Tuning an antibody against a divergent AAA domain protein

The starting design is an antibody Fv, a paired heavy and light variable domain, set against a divergent AAA domain protein from Bacillota. Structures, and every verdict on whether binding rises, falls or holds, are computed rather than measured.

Target: MVDDVYKEVIAFANTNGGVIYIGYDNNGNSIGIDDVDATYTRLTNGIRDAISPDVTMFVHYTLQENKTIRVDVKEGSYKPYYLKTKGLKPSGVYVRQGASLAQA

Starting design: VH: EVQLVESGGGLVQPGGSLRLSCAASGFTFSDYWIHWVRQAPGKGLEWVARIDPIMGNTRYADSVKGRFTISADTSKNTAYLQMNSLRAEDTAVYYCSRSKVFYVRRLDVWGQGTLVTVSS VL: DIQMTQSPSSLSASVGDRVTITCRASQDVNLNVAWYQQKPGKAPKLLIYSASNLQSGVPSRFSGSRSGTDFTLTISSLQPEDFATYYCQQNYQSPYTFGQGTKVEIK

In silico complex, binder last:
Amino acid sequence: MVDDVYKEVIAFANTNGGVIYIGYDNNGNSIGIDDVDATYTRLTNGIRDAISPDVTMFVHYTLQENKTIRVDVKEGSYKPYYLKTKGLKPSGVYVRQGASLAQA
Amino acid sequence: EVQLVESGGGLVQPGGSLRLSCAASGFTFSDYWIHWVRQAPGKGLEWVARIDPIMGNTRYADSVKGRFTISADTSKNTAYLQMNSLRAEDTAVYYCSRSKVFYVRRLDVWGQGTLVTVSS
Amino acid sequence: DIQMTQSPSSLSASVGDRVTITCRASQDVNLNVAWYQQKPGKAPKLLIYSASNLQSGVPSRFSGSRSGTDFTLTISSLQPEDFATYYCQQNYQSPYTFGQGTKVEIK
Repeated sequence: MVDDVYKEVIAFANTNGGVIYIGYDNNGNSIGIDDVDATYTRLTNGIRDAISPDVTMFVHYTLQENKTIRVDVKEGSYKPYYLKTKGLKPSGVYVRQGASLAQA
Repeated sequence: EVQLVESGGGLVQPGGSLRLSCAASGFTFSDYWIHWVRQAPGKGLEWVARIDPIMGNTRYADSVKGRFTISADTSKNTAYLQMNSLRAEDTAVYYCSRSKVFYVRRLDVWGQGTLVTVSS
Repeated sequence: DIQMTQSPSSLSASVGDRVTITCRASQDVNLNVAWYQQKPGKAPKLLIYSASNLQSGVPSRFSGSRSGTDFTLTISSLQPEDFATYYCQQNYQSPYTFGQGTKVEIK
């Protein structure tokens, strides 16, 4: 599982929301995603299936013309959000501290 | 430690078949596309195929389309390359490698390779 | 298919030399080029990804750059362990083609 993306969604849903970009390098340059349609489907299914409570009402996906994916995450209404595989405990709950990801 | 180990290489006659395995350990197998890359003796690298183990979608080089099939078994953390209708030009060391899904930009870990020899 | 034309095919250099290897893509690949090092009898090792990003554990004497469809691997001061064959690869779209390689030899 690509837990890092799911952890970012959880952290934003548990805090004030935010935006995740898929297909960019560490310097912010667009590099794109090969097989972007299949990757989009895997991402949307993965976020729905990996996170509890249901986060889908708070996540919006945009498949962009440059073969990248923008993921807009709103602040969730049913905090705390967590990874289903870890359960509702500190190791499965994530928050943002400024620009940093932290376990709760 | 993150590791990929190829197996199944050997000597085979033209027109024959062989199945290679790529056993993965030390990482979440389903987070990665698995690739096969081959290298003929004294020659450069040639990308062969890749698979998304979760979605099952595949891509192939033109030189192997219709003859080779890549597959994966996530319960065994293993990818396979079924090679049919083998030709002399398929003689190579076959490496497996990985690239991370969502951030596909590099083959960061490689196995040691397995030799396939296609000869009469 | 995207062709990756690598030059030179071989070069001779001394320890301490600056070495430059180039790779030209036949069409735009954005930044989607990686560079690999391969020593005889060994698997390739990733050096550079996304044209200019240094892989973890790779010495800082290695660098990569892009100008349009021309990509460059530079070794700022060649070391004894750098005598190897170097490959570029585009990973913009399948098939993810490699350049033909550049063998770096002792002068």

Numbering runs sequentially along each chain. The heavy-chain loops lie against the target's helices around Val2 and Arg42 and reach its loop residues Asp34 and Asp35. The light chain meets the same loop, from target Asn29 to Asp34. Each trial modifies the best design so far and is compared with it.

Heavy-chain Arg59 forms a salt bridge with target Asp35. Does Arg59→Val make the antibody a weaker binder?

Prediction: Yes, weaker. No reliable pose emerges, perhaps because short, branched valine offers the aspartate neither charge nor reach.

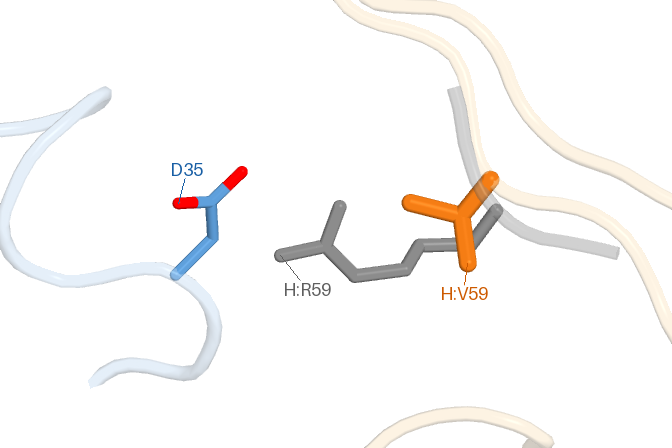
Heavy-chain Arg59→Val near target Asp35, with the old side chain gray, the new one orange and target residues blue. Dashes in these pictures mark polar contacts in a single prediction; the text counts only contacts that most of the models share.

If that same salt-bridging arginine underwent heavy-chain Arg59→Ile, would binding get stronger?

Prediction: No, it would weaken, again without a dependable pose. Isoleucine is also uncharged and branched near the backbone. Arginine stays.

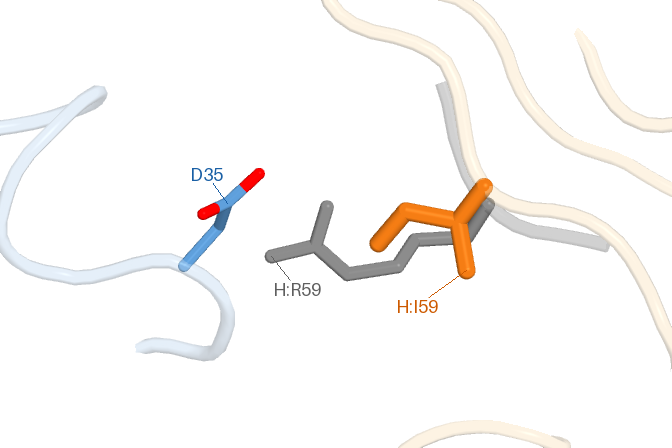
Heavy-chain Arg59→Ile near target Asp35, overlaid on the earlier pose.

Light-chain Tyr96 rests against target Asp34 and hydrogen-bonds to it. Is Tyr96→Ile expected to increase affinity?

Prediction: No, a decrease is expected, and the pose becomes uncertain. Isoleucine has no side-chain hydrogen-bond donor, a plausible reason to keep tyrosine.

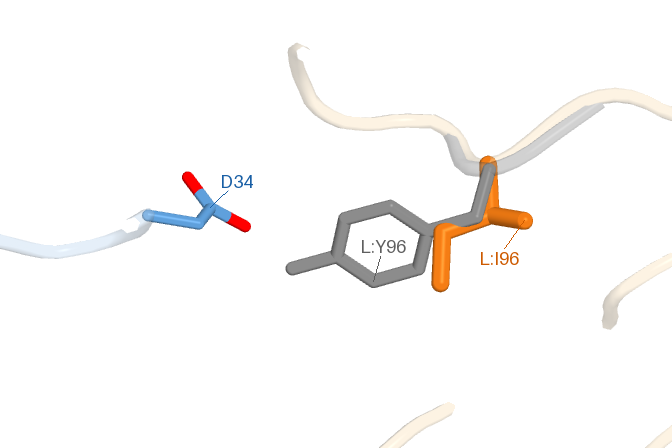
Light-chain Tyr96→Ile near target Asp34, overlaid on the earlier pose.

Heavy-chain Phe102 nestles among target Val2, Thr39, Arg42 and Leu43. Does Phe102→Trp weaken binding?

Prediction: Yes, it does. The complex cannot be placed with confidence, and the double ring may be too bulky here. The starting design stands.

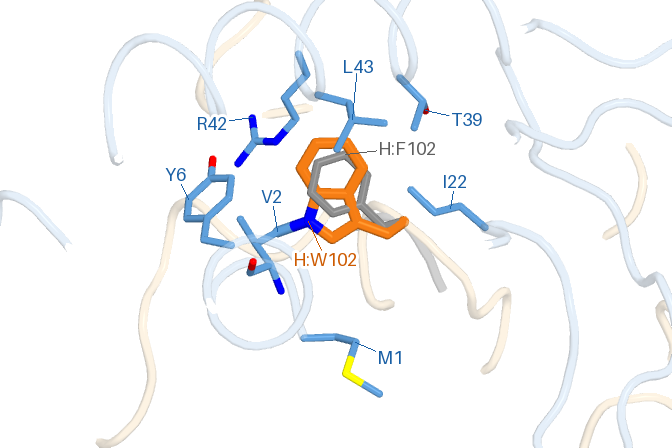
Heavy-chain Phe102→Trp among target Val2, Tyr6, Ile22, Thr39, Arg42 and Leu43.

Light-chain Asn30 hydrogen-bonds to the backbone of target Ser30. With Asn30→Arg, would binding get stronger?

Prediction: Yes, it would. Arginine hydrogen-bonds to target Ser30, lies against Ile31 and reaches the backbone of Asn66, so its length probably helps. Light-chain Ser94 gains a backbone hydrogen bond to target Asp34, while light-chain Leu31 leaves target Ile31. This becomes the best design so far.

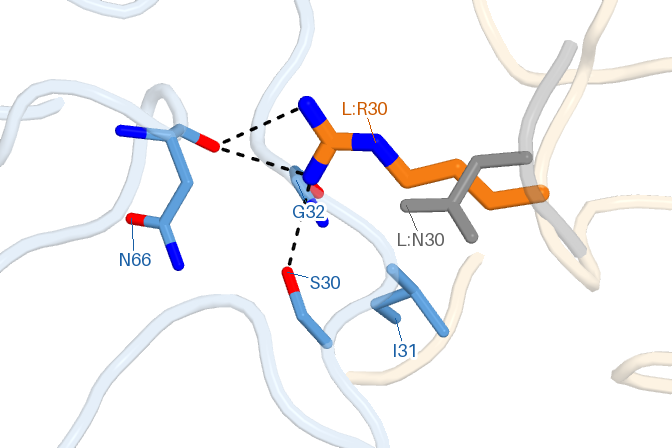
Light-chain Asn30→Arg with target Ser30, Ile31, Gly32 and Asn66.

Light-chain Tyr92 grazes target Ile31 and Asp34, and light-chain Tyr96 hydrogen-bonds to that aspartate. Are Tyr92→Ser and Tyr96→Trp together expected to increase affinity?

Prediction: Yes, a large increase is expected. Tryptophan preserves the hydrogen bond, and serine only brushes Asp34. Heavy-chain Arg105 now engages target Asp34 and the Ile31 backbone, and heavy-chain Trp33 gains contact with target Asp35. The pair may let the loops settle closer, though neither mutation can be credited alone. Both carry forward.

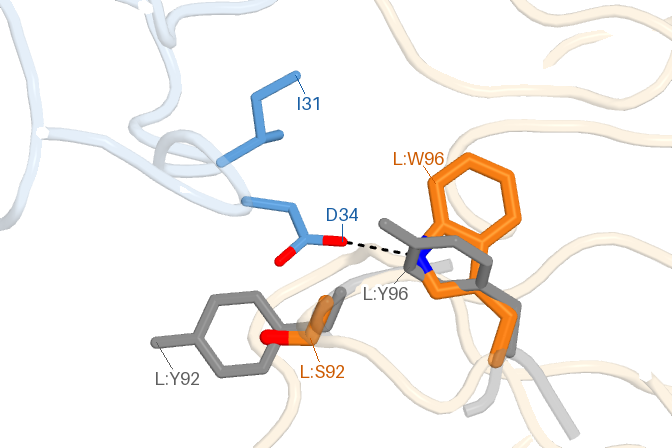
Light-chain Tyr92→Ser and Tyr96→Trp with target Ile31 and Asp34.

Light-chain Arg30 spans target Ser30, Ile31 and Asn66, while light-chain Ser92 skims target Asp34. Do Arg30→Asn and Ser92→Leu make a weaker binder?

Prediction: Yes, weaker. Asparagine holds only the target's Ser30 backbone, leucine adds little contact, and heavy-chain Arg105 stops packing against target Asp34. Lost reach at position 30 fits the earlier result, but leucine may share the blame. Both are dropped.

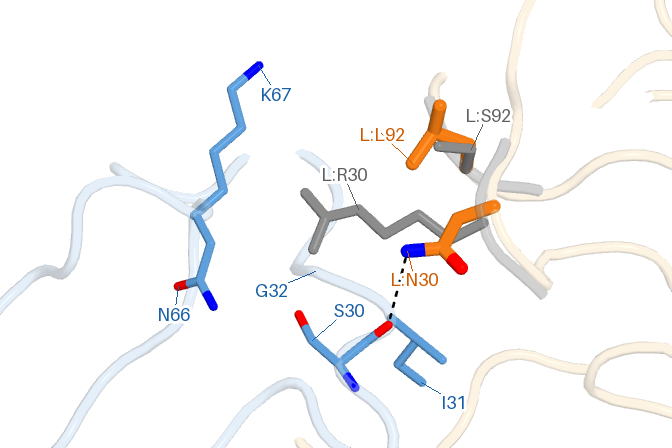
Light-chain Arg30→Asn and Ser92→Leu with target Ser30, Ile31, Asn66 and Lys67.

Heavy-chain Ser99 has no lasting contact with the target. If the antibody carried Ser99→Arg, would binding get stronger?

Prediction: Yes, it would strengthen. Arginine forms a salt bridge with target Asp34, the likely source of the gain. Heavy-chain Trp33 shifts from target Asp34 and Asp35 to Ala38 and Thr39, heavy-chain Met55 reaches target Asn45, and heavy-chain Asn57 loses its hydrogen bond to target Asp35. The mutation joins the best design so far.

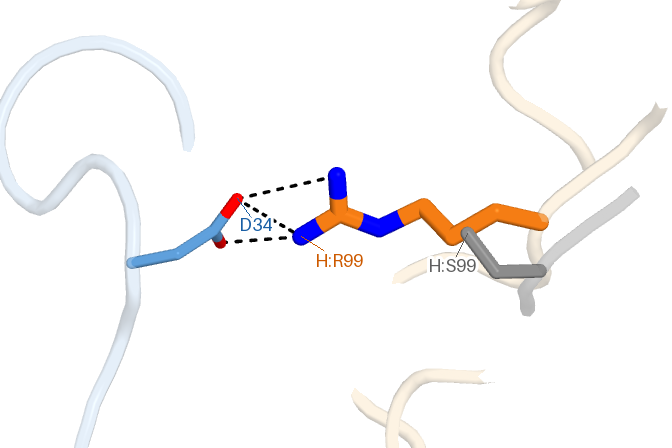
Heavy-chain Ser99→Arg with target Asp34.

Light-chain Arg30 still touches target Ser30, Ile31 and Asn66. Is Arg30→Lys expected to increase affinity?

Prediction: No, little change is expected. Lysine keeps only the Ile31 contact, and heavy-chain Arg105 loses its bond to that residue's backbone. A long, positive side chain may matter more than the particular hydrogen bonds. Arginine is retained.

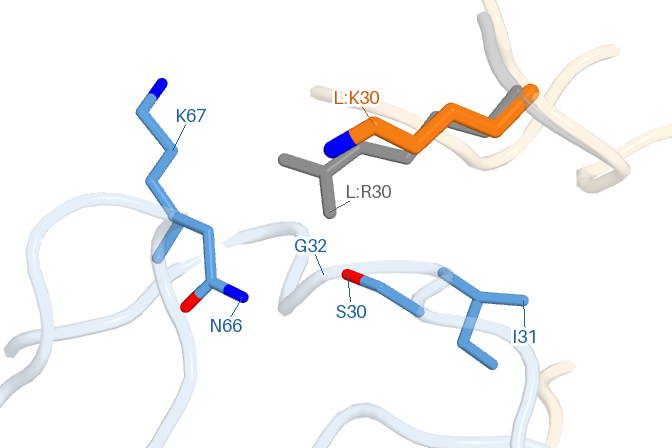
Light-chain Arg30→Lys with target Ser30, Ile31, Asn66 and Lys67.

Heavy-chain Arg105 hydrogen-bonds to the backbone of target Ile31 and Gly32, lies against Ile33 and forms a salt bridge with Asp34. Does Arg105→Tyr weaken binding?

Prediction: Yes, greatly. Tyrosine keeps only the Ile33 contact, and new packing between light-chain Asn32 and target Ile31 does not compensate. A neutral ring apparently cannot replace a charged group that serves both backbone and carboxylate. The mutation is discarded.

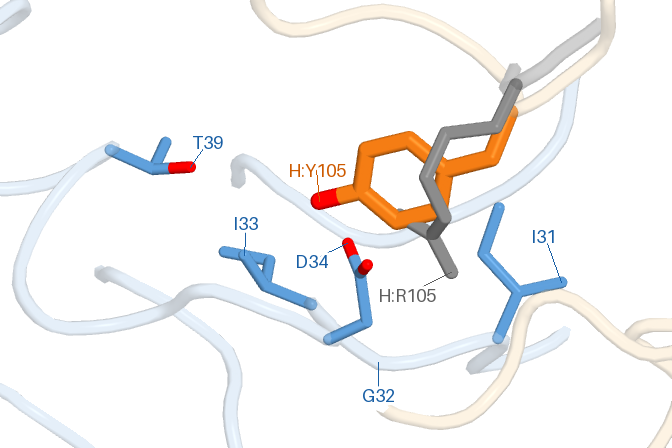
Heavy-chain Arg105→Tyr with target Ile31, Gly32, Ile33 and Asp34.

Light-chain Leu31 leans on target Asn29. With Leu31→Ile, would binding get stronger?

Prediction: No, it would stay about the same. Isoleucine meets target Ile31 instead, as does light-chain Asn32. This looks like an even trade, and leucine stays.

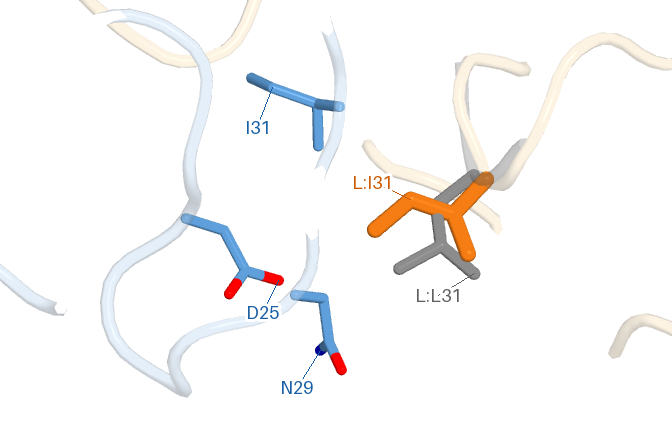
Light-chain Leu31→Ile with target Asp25, Asn29 and Ile31.

Heavy-chain Phe102 now sits among target Val2, Val5, Tyr6, Ile22, Thr39, Arg42 and Leu43, while light-chain Ser94 grazes target Asp34. Are Phe102→Tyr and Ser94→Asn expected to increase affinity?

Prediction: No, no real change is expected. Tyrosine hydrogen-bonds to target Tyr6 and the Arg42 backbone but loses Val2 and Thr39, and asparagine merely brushes target Asp34 and Asp35. Heavy-chain Tyr103 gains a bond to the target's Val5 backbone. The new bonds may just offset lost packing and the cost of burying a hydroxyl. Neither mutation is kept.

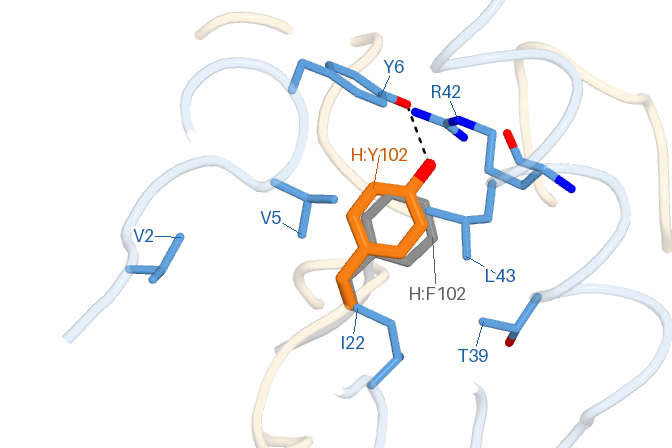
Heavy-chain Phe102→Tyr among target Val2, Val5, Tyr6, Ile22, Thr39, Arg42 and Leu43.

Heavy-chain Arg59 still pairs with target Asp35. Does Arg59→Leu make a weaker binder?

Prediction: No, binding is about unchanged, although leucine hardly reaches Asp35. The salt bridge is evidently dispensable in this model. Leucine may fit better than valine or isoleucine, or the improved interface may now tolerate the loss. Arginine remains.

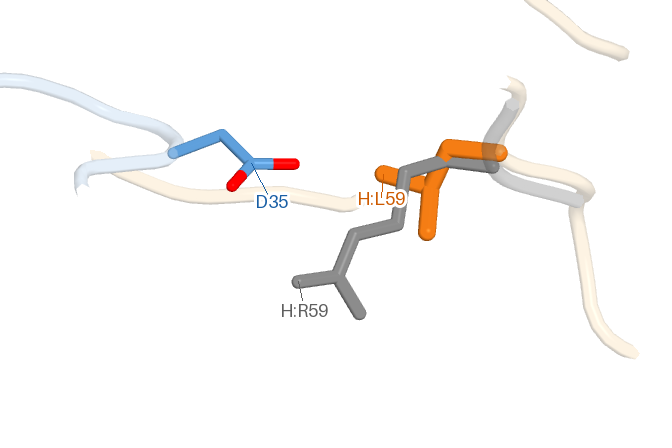
Heavy-chain Arg59→Leu near target Asp35.

Light-chain Leu31 remains against target Asn29. If it underwent Leu31→Met, would binding get stronger?

Prediction: No, it would stay much the same. Methionine only skims target Ile31, suggesting this position is relaxed about hydrophobic shape. Leucine is kept.

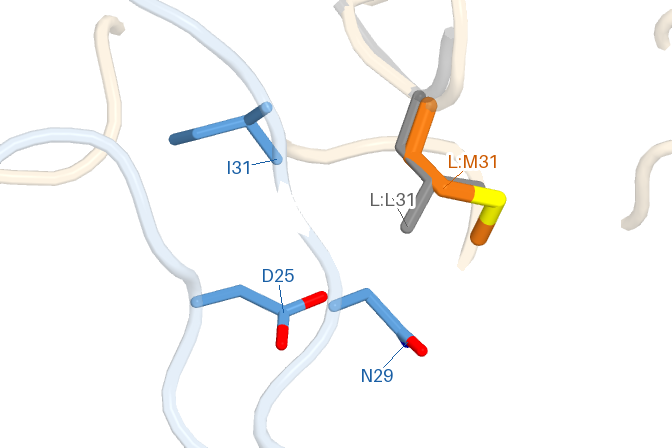
Light-chain Leu31→Met with target Asp25, Asn29 and Ile31.

Heavy-chain Lys100 rests on target Met1. Is Lys100→Leu expected to increase affinity?

Prediction: No, it is expected to hold steady. Leucine makes only glancing contact with Met1, so this contact at the target's tip probably contributes little. Lysine stays.

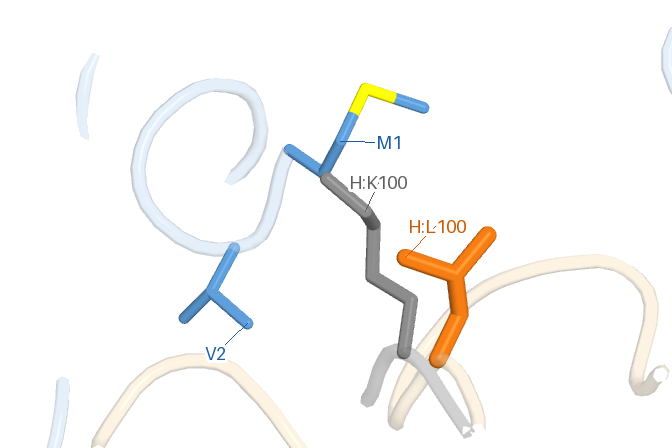
Heavy-chain Lys100→Leu with target Met1 and Val2.

Heavy-chain Asp31 touches target Val2, close to the like-charged Asp3, and heavy-chain Asp52 forms a salt bridge with target Arg42. Do Asp31→Glu and Asp52→Thr weaken binding?

Prediction: Yes, severely, and no trustworthy pose remains. Threonine removes a charge partner for Arg42, while glutamate could bring negative charge nearer Asp3. Either or both could be responsible, and the pair is rejected.

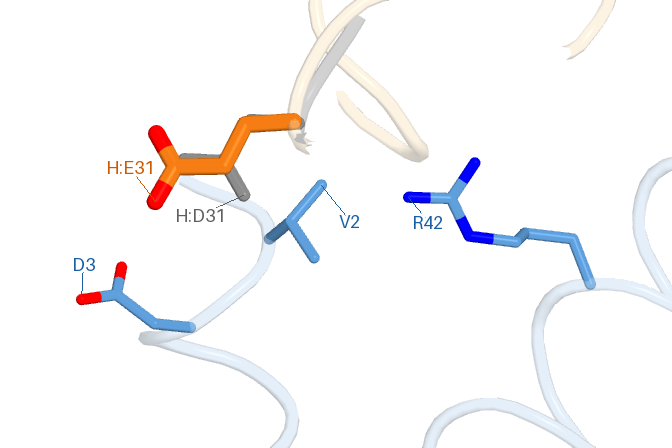
Heavy-chain Asp31→Glu with target Val2, Asp3 and Arg42, overlaid on the earlier pose.

Heavy-chain Asn57 lies against target Ala38. With Asn57→Asp, would binding get stronger?

Prediction: No, it would be about the same. The similarly shaped aspartate keeps that contact. Heavy-chain Arg59 and light-chain Ser94 gain contacts with target Asp35, while heavy-chain Met55 loses target Thr41, changes that seem to balance. The mutation is not adopted.

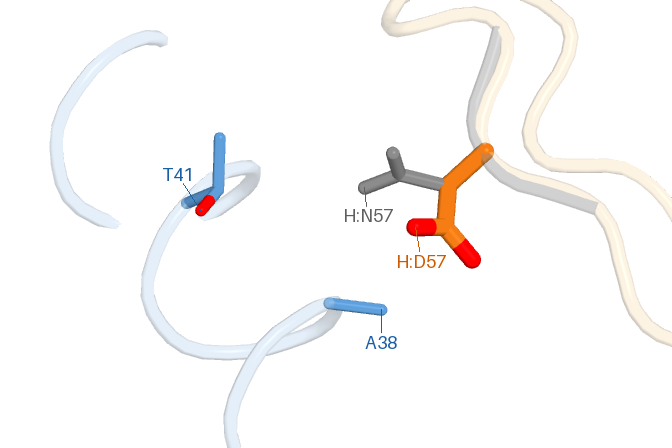
Heavy-chain Asn57→Asp with target Ala38 and Thr41.

The overall best design carries heavy-chain Ser99→Arg and light-chain Asn30→Arg, Tyr92→Ser and Tyr96→Trp. It has a confidently modelled interface and is predicted to bind far better than the start.

Final design: VH: EVQLVESGGGLVQPGGSLRLSCAASGFTFSDYWIHWVRQAPGKGLEWVARIDPIMGNTRYADSVKGRFTISADTSKNTAYLQMNSLRAEDTAVYYCSRRKVFYVRRLDVWGQGTLVTVSS VL: DIQMTQSPSSLSASVGDRVTITCRASQDVRLNVAWYQQKPGKAPKLLIYSASNLQSGVPSRFSGSRSGTDFTLTISSLQPEDFATYYCQQNSQSPWTFGQGTKVEIK

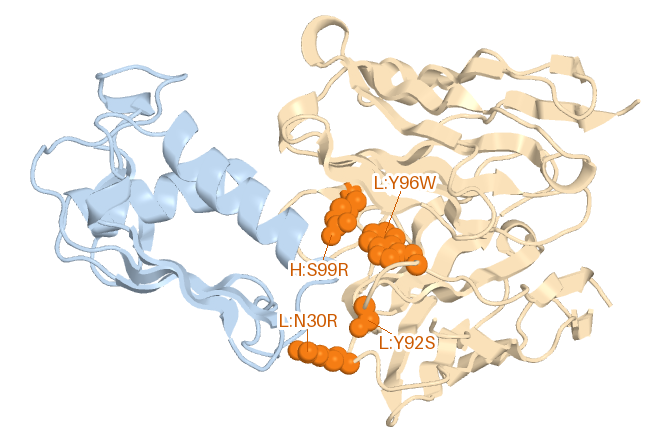
The final complex, with the target pale blue, the antibody pale orange and the mutated side chains as orange spheres.

The predictions favor surrounding target Asp34 with positive charge and hydrogen-bond donors: arginines at heavy-chain 99 and 105, and tryptophan at light-chain 96 paired with serine at 92. They also favor a long, positive side chain at light-chain 30, against target Ile31. On the helical side, they favor a single aromatic ring at heavy-chain 102 and keeping heavy-chain Asp31 and Asp52, the latter facing target Arg42. Light-chain 31 and heavy-chain 57 and 100 appear tolerant of the substitutions tried.

The changes to avoid, by the same predictions, are tyrosine at heavy-chain 105 and the combinations of heavy-chain Glu31 with Thr52 and light-chain Asn30 with Leu92. At least in the starting design, so are tryptophan at heavy-chain 102, isoleucine at light-chain 96, and valine or isoleucine at heavy-chain 59.